# Side-chain swaps in an antibody Fv against an Actinoplanes Ig-like domain

The antibody Fv covers a surface of strands and adjoining loops on its target, an Ig-like domain-containing protein from Actinoplanes. The surface is rich in aspartate and glutamate, interspersed with small residues and a few basic ones. All structures and binding effects described here are computed, and none has been measured.

Target sequence: MLALLGVLAGCSGTEDRATPAPSTAVPSAKAGFGGPTPTPVPATEVEESRFRTPTQNIACVLTDSEVRCDIVRKKWSAPSKPSDCSLDWGNGMAVSDGKATFTCAGDTVVGTSTSTLKYGRAVRSGTVRCDSVHTGLTCKDEETGHGFTLASGKYELF

Starting design: VH: QVQLVQSGAEVKKPGASVKVSCKGSGYIFRLYILHWVRQAPGQRLEWIGEISPSRDNAKYNQKFKGRVTLTVDISASTAYMELSSLRSEDTAVYYCARATIQTAPGVRLKIWGQGTLVTVSS VL: DVVMTQSPLSLPVTPGEPASISCRSSQSLVTDSGNTRLNWYLQKPGQSPQLLIYGASNRASGVPDRFSGSGSGTDFTLKISRVEAEDVGVYYCMQHLQIPYTFGQGTKVEIK

The two are predicted to dock like this:
Amino acid sequence: MLALLGVLAGCSGTEDRATPAPSTAVPSAKAGFGGPTPTPVPATEVEESRFRTPTQNIACVLTDSEVRCDIVRKKWSAPSKPSDCSLDWGNGMAVSDGKATFTCAGDTVVGTSTSTLKYGRAVRSGTVRCDSVHTGLTCKDEETGHGFTLASGKYELF
Amino acid sequence: QVQLVQSGAEVKKPGASVKVSCKGSGYIFRLYILHWVRQAPGQRLEWIGEISPSRDNAKYNQKFKGRVTLTVDISASTAYMELSSLRSEDTAVYYCARATIQTAPGVRLKIWGQGTLVTVSS
Amino acid sequence: DVVMTQSPLSLPVTPGEPASISCRSSQSLVTDSGNTRLNWYLQKPGQSPQLLIYGASNRASGVPDRFSGSGSGTDFTLKISRVEAEDVGVYYCMQHLQIPYTFGQGTKVEIK
């Protein structure tokens, strides 16, 4: 397993801080919130990564073209729980089979991390890539373009 | 690589019990529901039940009520299916299967064990 | 229990020709949120089942595009646009709307 080592002094704990909500313009935006498009960086290829963001607010498990991320501190509310979700709702998002959704989960990935995905770094397993910047974490399927951005202040499914 | 490896074939007499194991590797065991499915010779697949390792909570096909018990040992990344009061019609291949990451309610069984043949004969 | 009925139960095919398998459920498999709880599996000879289609029409990763699923409500179809030798085996539909989850009888596809 590739170890993503690093200690970042998170300034003021602003990791995962959301950018302002994007406008209603709908070109094929591929990355996160409506702020500046991140500069593409090479992703570290892994079979599996169990990582967290530098402030530890978001934890993810990325493997085999799938990712699931849970968020600890959020100022937004998830959409209403679907009637056919009998588990916990609203604390996580996933990309699976090229689609992004909220999770219906009986457990959390918080506390399972073995590494930190430093700001400005990216990791990839199969077709799914996650990028960490201090304004949020973005994970997407590179073949379909669907994904999510998570931050304490807002979220986006795209 | 995600794998489920099951225990070996068993031959049992009617009235006995059998316990089949299913060891998961390559993933965080407690995060995924495991299902058990069987297939008697020449017959359709039949769902037995499911277990959530993190909640140690099982749901069963009522057909097997009182005869099947699903358990897990999280520290060993292993699930178990025990079927008691065996009958000849319980002769089947027994599979464990893991769902994908649960992104919405529903069941997509993508990872299957190799199967365990249980033969019940006098 | 939700009863799943497949037809045909045996489907001999010539390589290169299309194949179509029907599956009917005894009740609607569509949830209030519009999701269809119908999957298709293939069990090749001597192997464990493998997922082909989920949600009635979505191909699982790695499944060739000659496979397609359609239908909603109670009537579903799996089509193979051009059958290849590696497609032989037994195809099962499965509902996962309510416990117990149930499978169709299977459709054995074989080369004639």

HC and LC mark the binder's heavy and light chains, each numbered sequentially rather than by an antibody scheme. Every step is compared with the parent, the best design up to that point.

## 1. HC 30 and LC 54

Swapping R to Y at HC position 30 and Y to E at LC position 54 is predicted to be severely damaging. In the parent, HC R30 forms a salt bridge with target D107, and the framework residue LC Y54 rests against target D97. The variant cannot be placed reliably, so its contacts are unknown. Losing a charge pair and bringing a carboxylate near target D97 could both contribute.

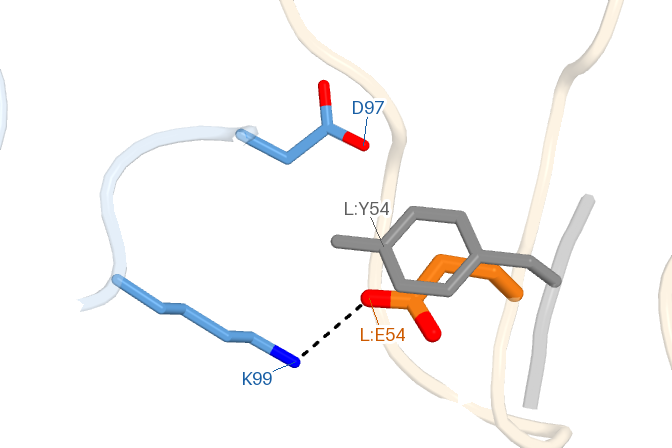
Y to E at LC position 54 beside target D97 and K99, with the old side chain gray, the new one orange and target residues blue. Only one of the repeated predictions is pictured each time, with dashes for its possible hydrogen bonds; the description keeps to bonds found in a majority of the models.

## 2. HC 101 and HC 103

In CDR-H3, I to Y at position 101 and T to I at position 103 are predicted to be tolerated, and the parent stays. HC I101 lies against target E66, V67 and R68; tyrosine also reaches target A94 and S96 and hydrogen-bonds to the V67 backbone. HC T103 contacts target A94 and makes a backbone hydrogen bond to target T101, whereas isoleucine leans on target T103. Gains and losses may cancel.

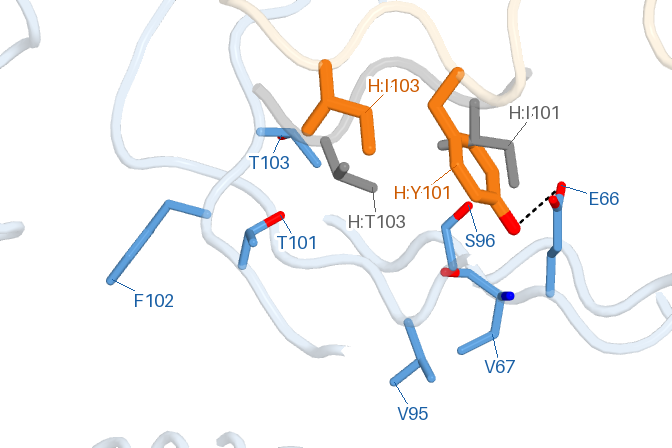
I to Y at HC position 101 and T to I at HC position 103, with target E66, V67, S96, T101 and T103.

## 3. HC 27

With Y to L at HC position 27, the design ranks about level with the parent, which is kept. The CDR-H1 tyrosine only grazes target E48 and R50, and leucine grazes E48, suggesting that the ring contributes little. Elsewhere, HC I101 gains a backbone hydrogen bond to target E66, while HC Q102 loses its own to target C104.

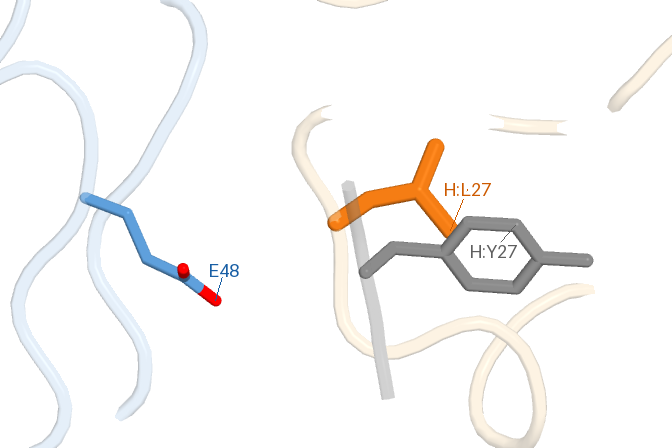
Y to L at HC position 27, with target E48.

## 4. HC 102 and HC 108

The calculation strongly disfavors Q to T at HC position 102 combined with R to Y at HC position 108. In the parent's CDR-H3, Q102 pairs backbone to backbone with target C104, and HC R108 forms a salt bridge with target D97. No dependable binding geometry emerges for the variant. Tyrosine cannot replace the positive charge, a plausible cause, although the swaps are not separated.

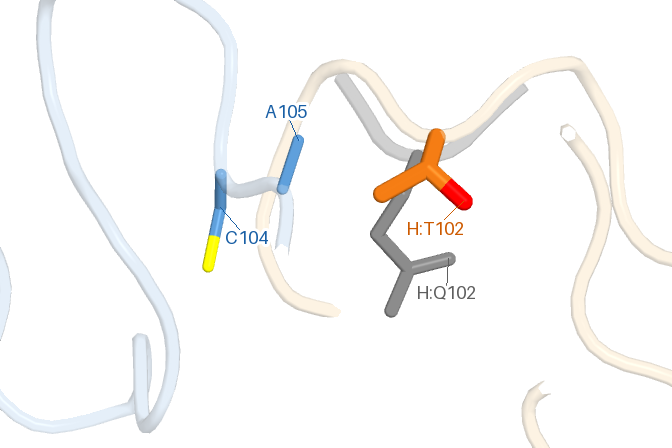
Q to T at HC position 102, with target C104 and A105.

## 5. HC 30 and HC 103

R to Y at HC position 30, with T to N at HC position 103, is expected to reduce affinity. Tyrosine only brushes target D107, where arginine makes a salt bridge. Asparagine lies against target C104, replacing the threonine's contacts with target A94 and T101. The binder shifts, and CDR-H2 loses contacts with target D88, G106 and D107, so the cost may extend beyond the swapped residues.

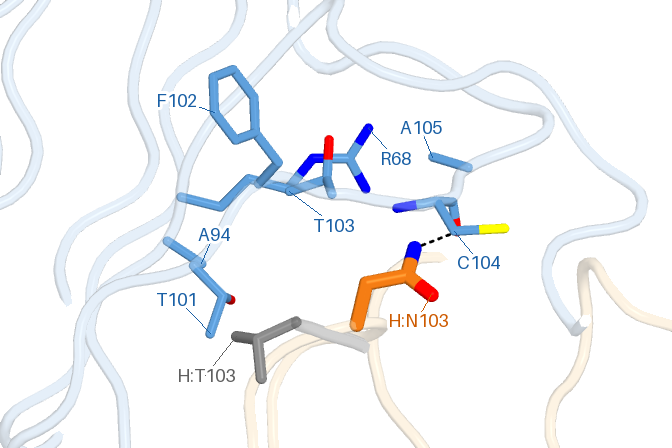
T to N at HC position 103, with target R68, A94 and T101 through A105.

## 6. HC 108 and LC 61

A variant with R to F at HC position 108 and S to G at LC position 61 ranks far worse. Both parent residues face target D97, HC R108 through a salt bridge and LC S61, in CDR-L2, only glancingly. The variant's placement is too uncertain to assign contacts. As in step 4, an aromatic ring replaces HC R108, which suggests that its charge matters, though neither step isolates it.

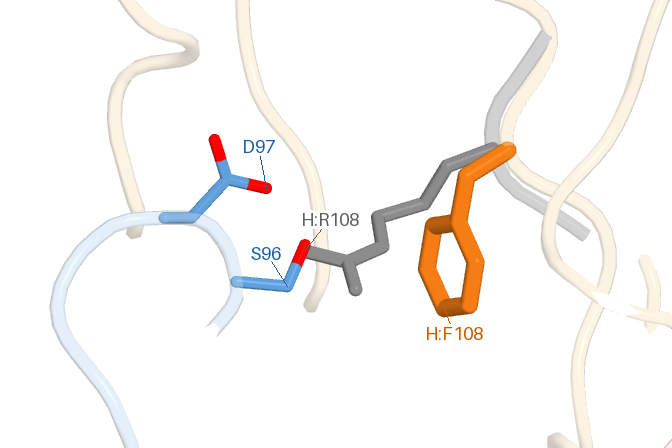
R to F at HC position 108, overlaid on the parent's pose, with target S96 and D97.

## 7. HC 31

The single swap of L to T at HC position 31 is predicted to be damaging. The CDR-H1 leucine covers target D107 and V109. Threonine stays against D107 and adds a backbone hydrogen bond to it, but no longer reaches V109. HC R55 also lets go of target D88 and G106, and HC Q102 of target C104. The longer, nonpolar side chain may seat the binder better.

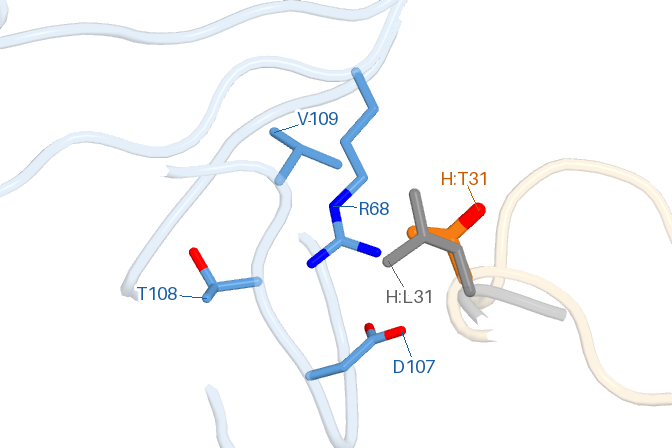
L to T at HC position 31, with target R68, D107, T108 and V109.

## 8. HC 28 and HC 100

With I to Q at HC position 28 and T to N at HC position 100, the Fv is predicted to bind worse. HC I28, in CDR-H1, nestles against target R50, V61 and T112. Glutamine keeps R50 and hydrogen-bonds to target E48, but leaves V61 and T112. Either residue at HC position 100 merely skims target E66 and S96, so lost nonpolar packing at HC position 28 is the likelier explanation.

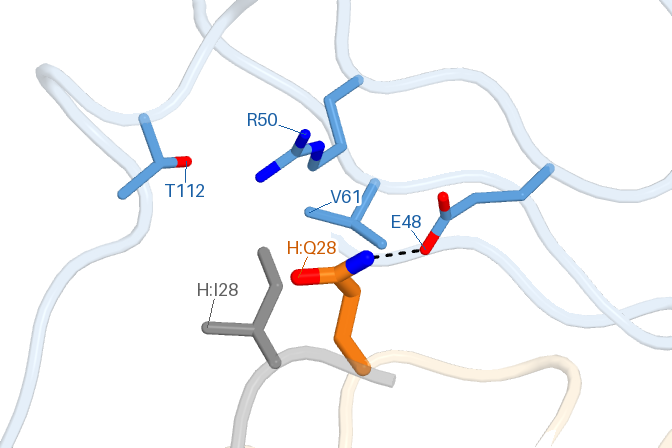
I to Q at HC position 28, with target E48, R50, V61 and T112.

## 9. HC 102 and HC 110

Q to P at HC position 102 and K to R at HC position 110 are together predicted to be advantageous, and both are carried forward. Proline preserves the backbone hydrogen bond with target C104, adds packing against target A105 and may stiffen CDR-H3. Whereas lysine pairs with target D97, arginine's broader charged group bridges target D64 and E66.

Elsewhere, LC T31, S33 and N35 gain hydrogen bonds to the target's S83–D84 loop, while HC R30 and R55 lose their salt bridges. Neither swap can be credited alone.

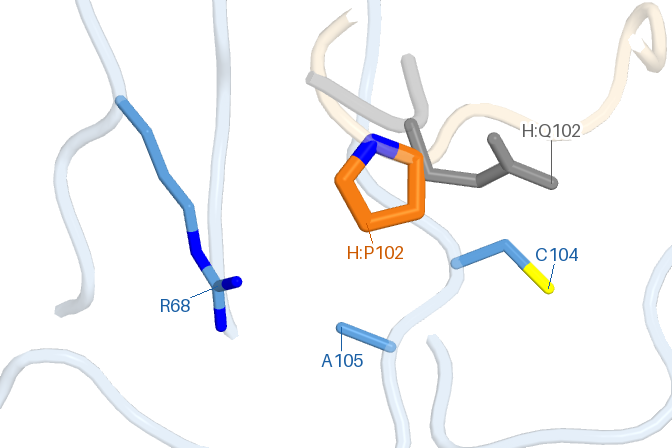
Q to P at HC position 102, with target R68, C104 and A105.

## 10. HC 30 and HC 55

Combining R to T at HC position 30 with R to H at HC position 55 ranks worse than the new parent. HC R30 now only skims target D107, T108 and T112, and threonine skims D107. In CDR-H2, histidine trades the arginine's packing against target L87 for a hydrogen bond to the target G106 backbone. The binder shifts, and LC T31 and S33 lose hydrogen bonds, which may explain the decline.

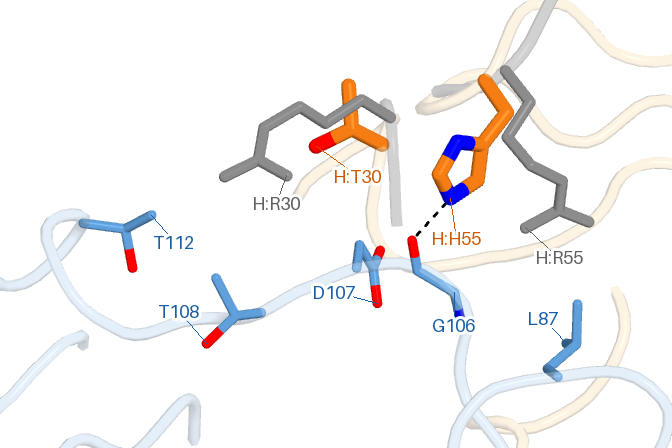
R to H at HC position 55 and R to T at HC position 30, with target L87, G106, D107, T108 and T112.

## 11. HC 57

N to E at HC position 57 is favored by the calculation and joins the parent. Neither side chain makes a lasting target contact from this CDR-H2 position, and LC N58 loses a hydrogen bond to target K99. The contacts do not explain the gain.

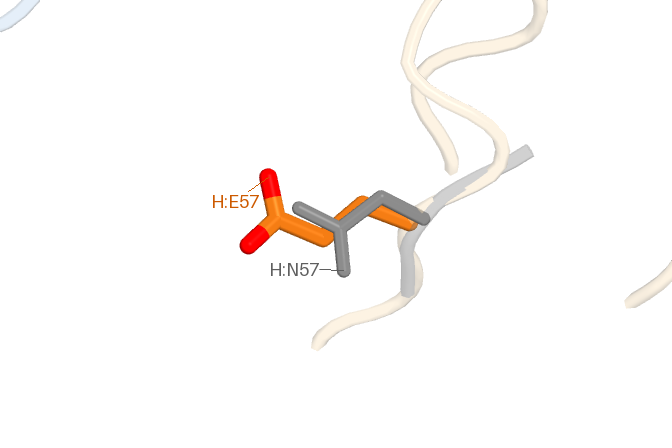
N to E at HC position 57, with no target residue close enough to draw.

## 12. HC 101 and HC 105

I to V at HC position 101 and P to D at HC position 105 are expected to enhance affinity greatly, and the variant becomes the parent. Valine keeps the isoleucine's packing against target E66, R68 and A94, gives up V67 and adds a backbone hydrogen bond to E66. HC P105 has no persistent contact, whereas aspartate forms a salt bridge with target K99.

HC P102 also settles against target R68 and C104, although HC R110 loses a salt bridge with target D97. A closer loop fit and the new charge pair may both help.

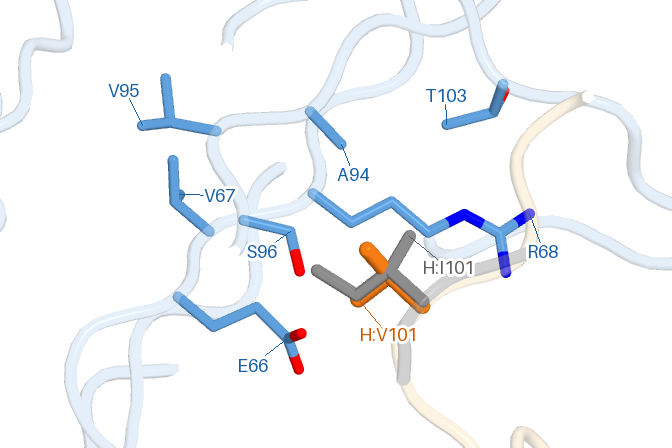
I to V at HC position 101, with target E66, V67, R68, A94 and S96.

## 13. LC 33

After S to L at LC position 33, the design is predicted to bind far worse. The CDR-L1 serine hydrogen-bonds to target S83, including its backbone, and to target D84. Leucine has no hydroxyl and rests against target P82 instead, while HC R110 loses its hold on target D64. A new hydrogen bond from LC D32 to target S83 apparently cannot compensate, suggesting that this site needs a small polar residue.

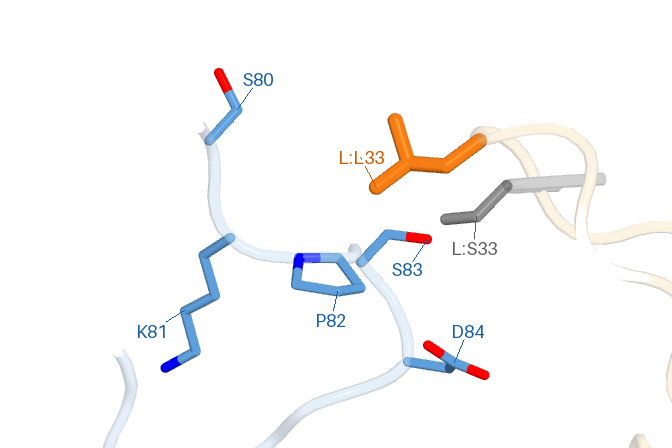
S to L at LC position 33, with target S80 through D84.

## 14. HC 101 and HC 105

V to F at HC position 101, together with D to F at HC position 105, is strongly disfavored by the calculation. HC F101 reaches target V61 and V67 but loses A94 and the backbone hydrogen bond to E66. HC F105 lies against target K99 and T101 with no salt bridge. Because tyrosine at HC position 101 is tolerated in step 2, albeit in another background, the lost charge pair may matter more than ring size.

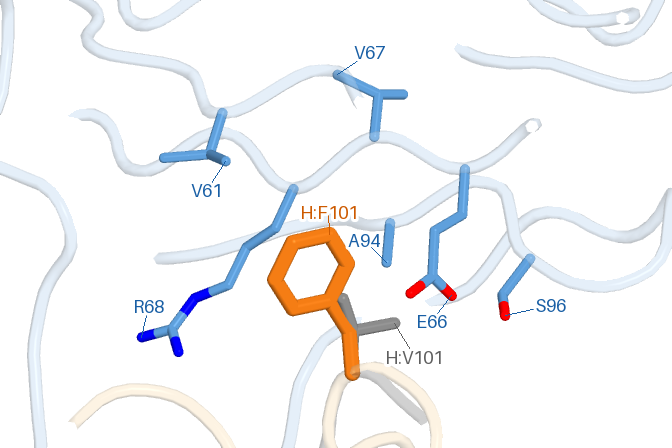
V to F at HC position 101, with target V61, E66, V67, R68, A94 and S96.

## 15. HC 32 and LC 31

Y to R at HC position 32 and T to W at LC position 31 are expected to reduce affinity, so neither is kept. HC Y32 hardly reaches target T63 and E66, whereas arginine forms a salt bridge with E66. Tryptophan keeps the threonine's hydrogen bonding and packing with target D84 and also bonds to target S83. However, HC V101 loses packing against target R68, and HC P102 against target C104. The new contacts may come at the expense of the CDR-H3 fit.

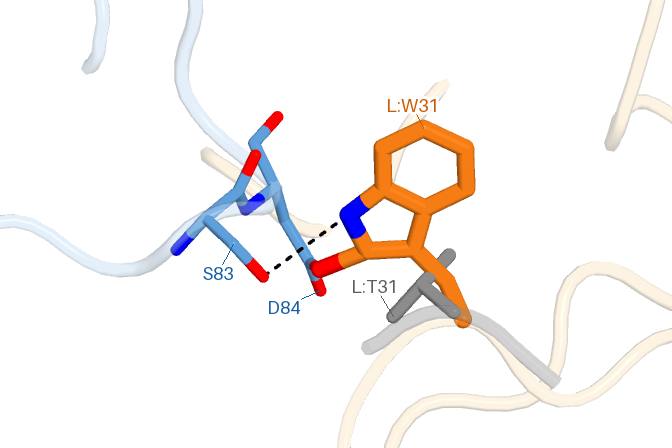
T to W at LC position 31, with target S83 and D84.

## The final design and what the target wants

The best design is the variant from step 12, which ranks far better than the start. Its swaps are all in HC: N to E at position 57, I to V at 101, Q to P at 102, P to D at 105 and K to R at 110.

Final design: VH: QVQLVQSGAEVKKPGASVKVSCKGSGYIFRLYILHWVRQAPGQRLEWIGEISPSRDEAKYNQKFKGRVTLTVDISASTAYMELSSLRSEDTAVYYCARATVPTADGVRLRIWGQGTLVTVSS VL: DVVMTQSPLSLPVTPGEPASISCRSSQSLVTDSGNTRLNWYLQKPGQSPQLLIYGASNRASGVPDRFSGSGSGTDFTLKISRVEAEDVGVYYCMQHLQIPYTFGQGTKVEIK

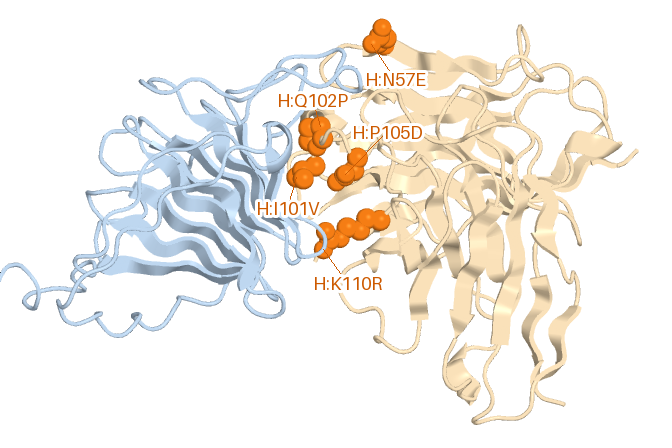
The whole final complex, with the target pale blue, the binder pale orange and side chains that differ from the start as orange spheres.

The predictions favor a CDR-H3 with a compact center and charges matched to the target. HC V101 and P102 fit against target R68 and its surroundings, making backbone hydrogen bonds to target E66 and C104. HC D105 pairs with target K99, while HC R98, R108 and R110 engage the acidic target residues D64, E66 and D97.

On the flanks, the calculation favors aliphatic side chains at HC positions 28 and 31, and small hydrogen-bonding ones at LC positions 31 and 33, which join LC N35 and R37 around target D84. It also prefers glutamate at HC position 57, for no evident structural reason. The predictions argue against threonine at HC 31 and leucine at LC 33 and, from paired swaps only, against aromatic rings in place of the charges at HC 30, 105 and 108.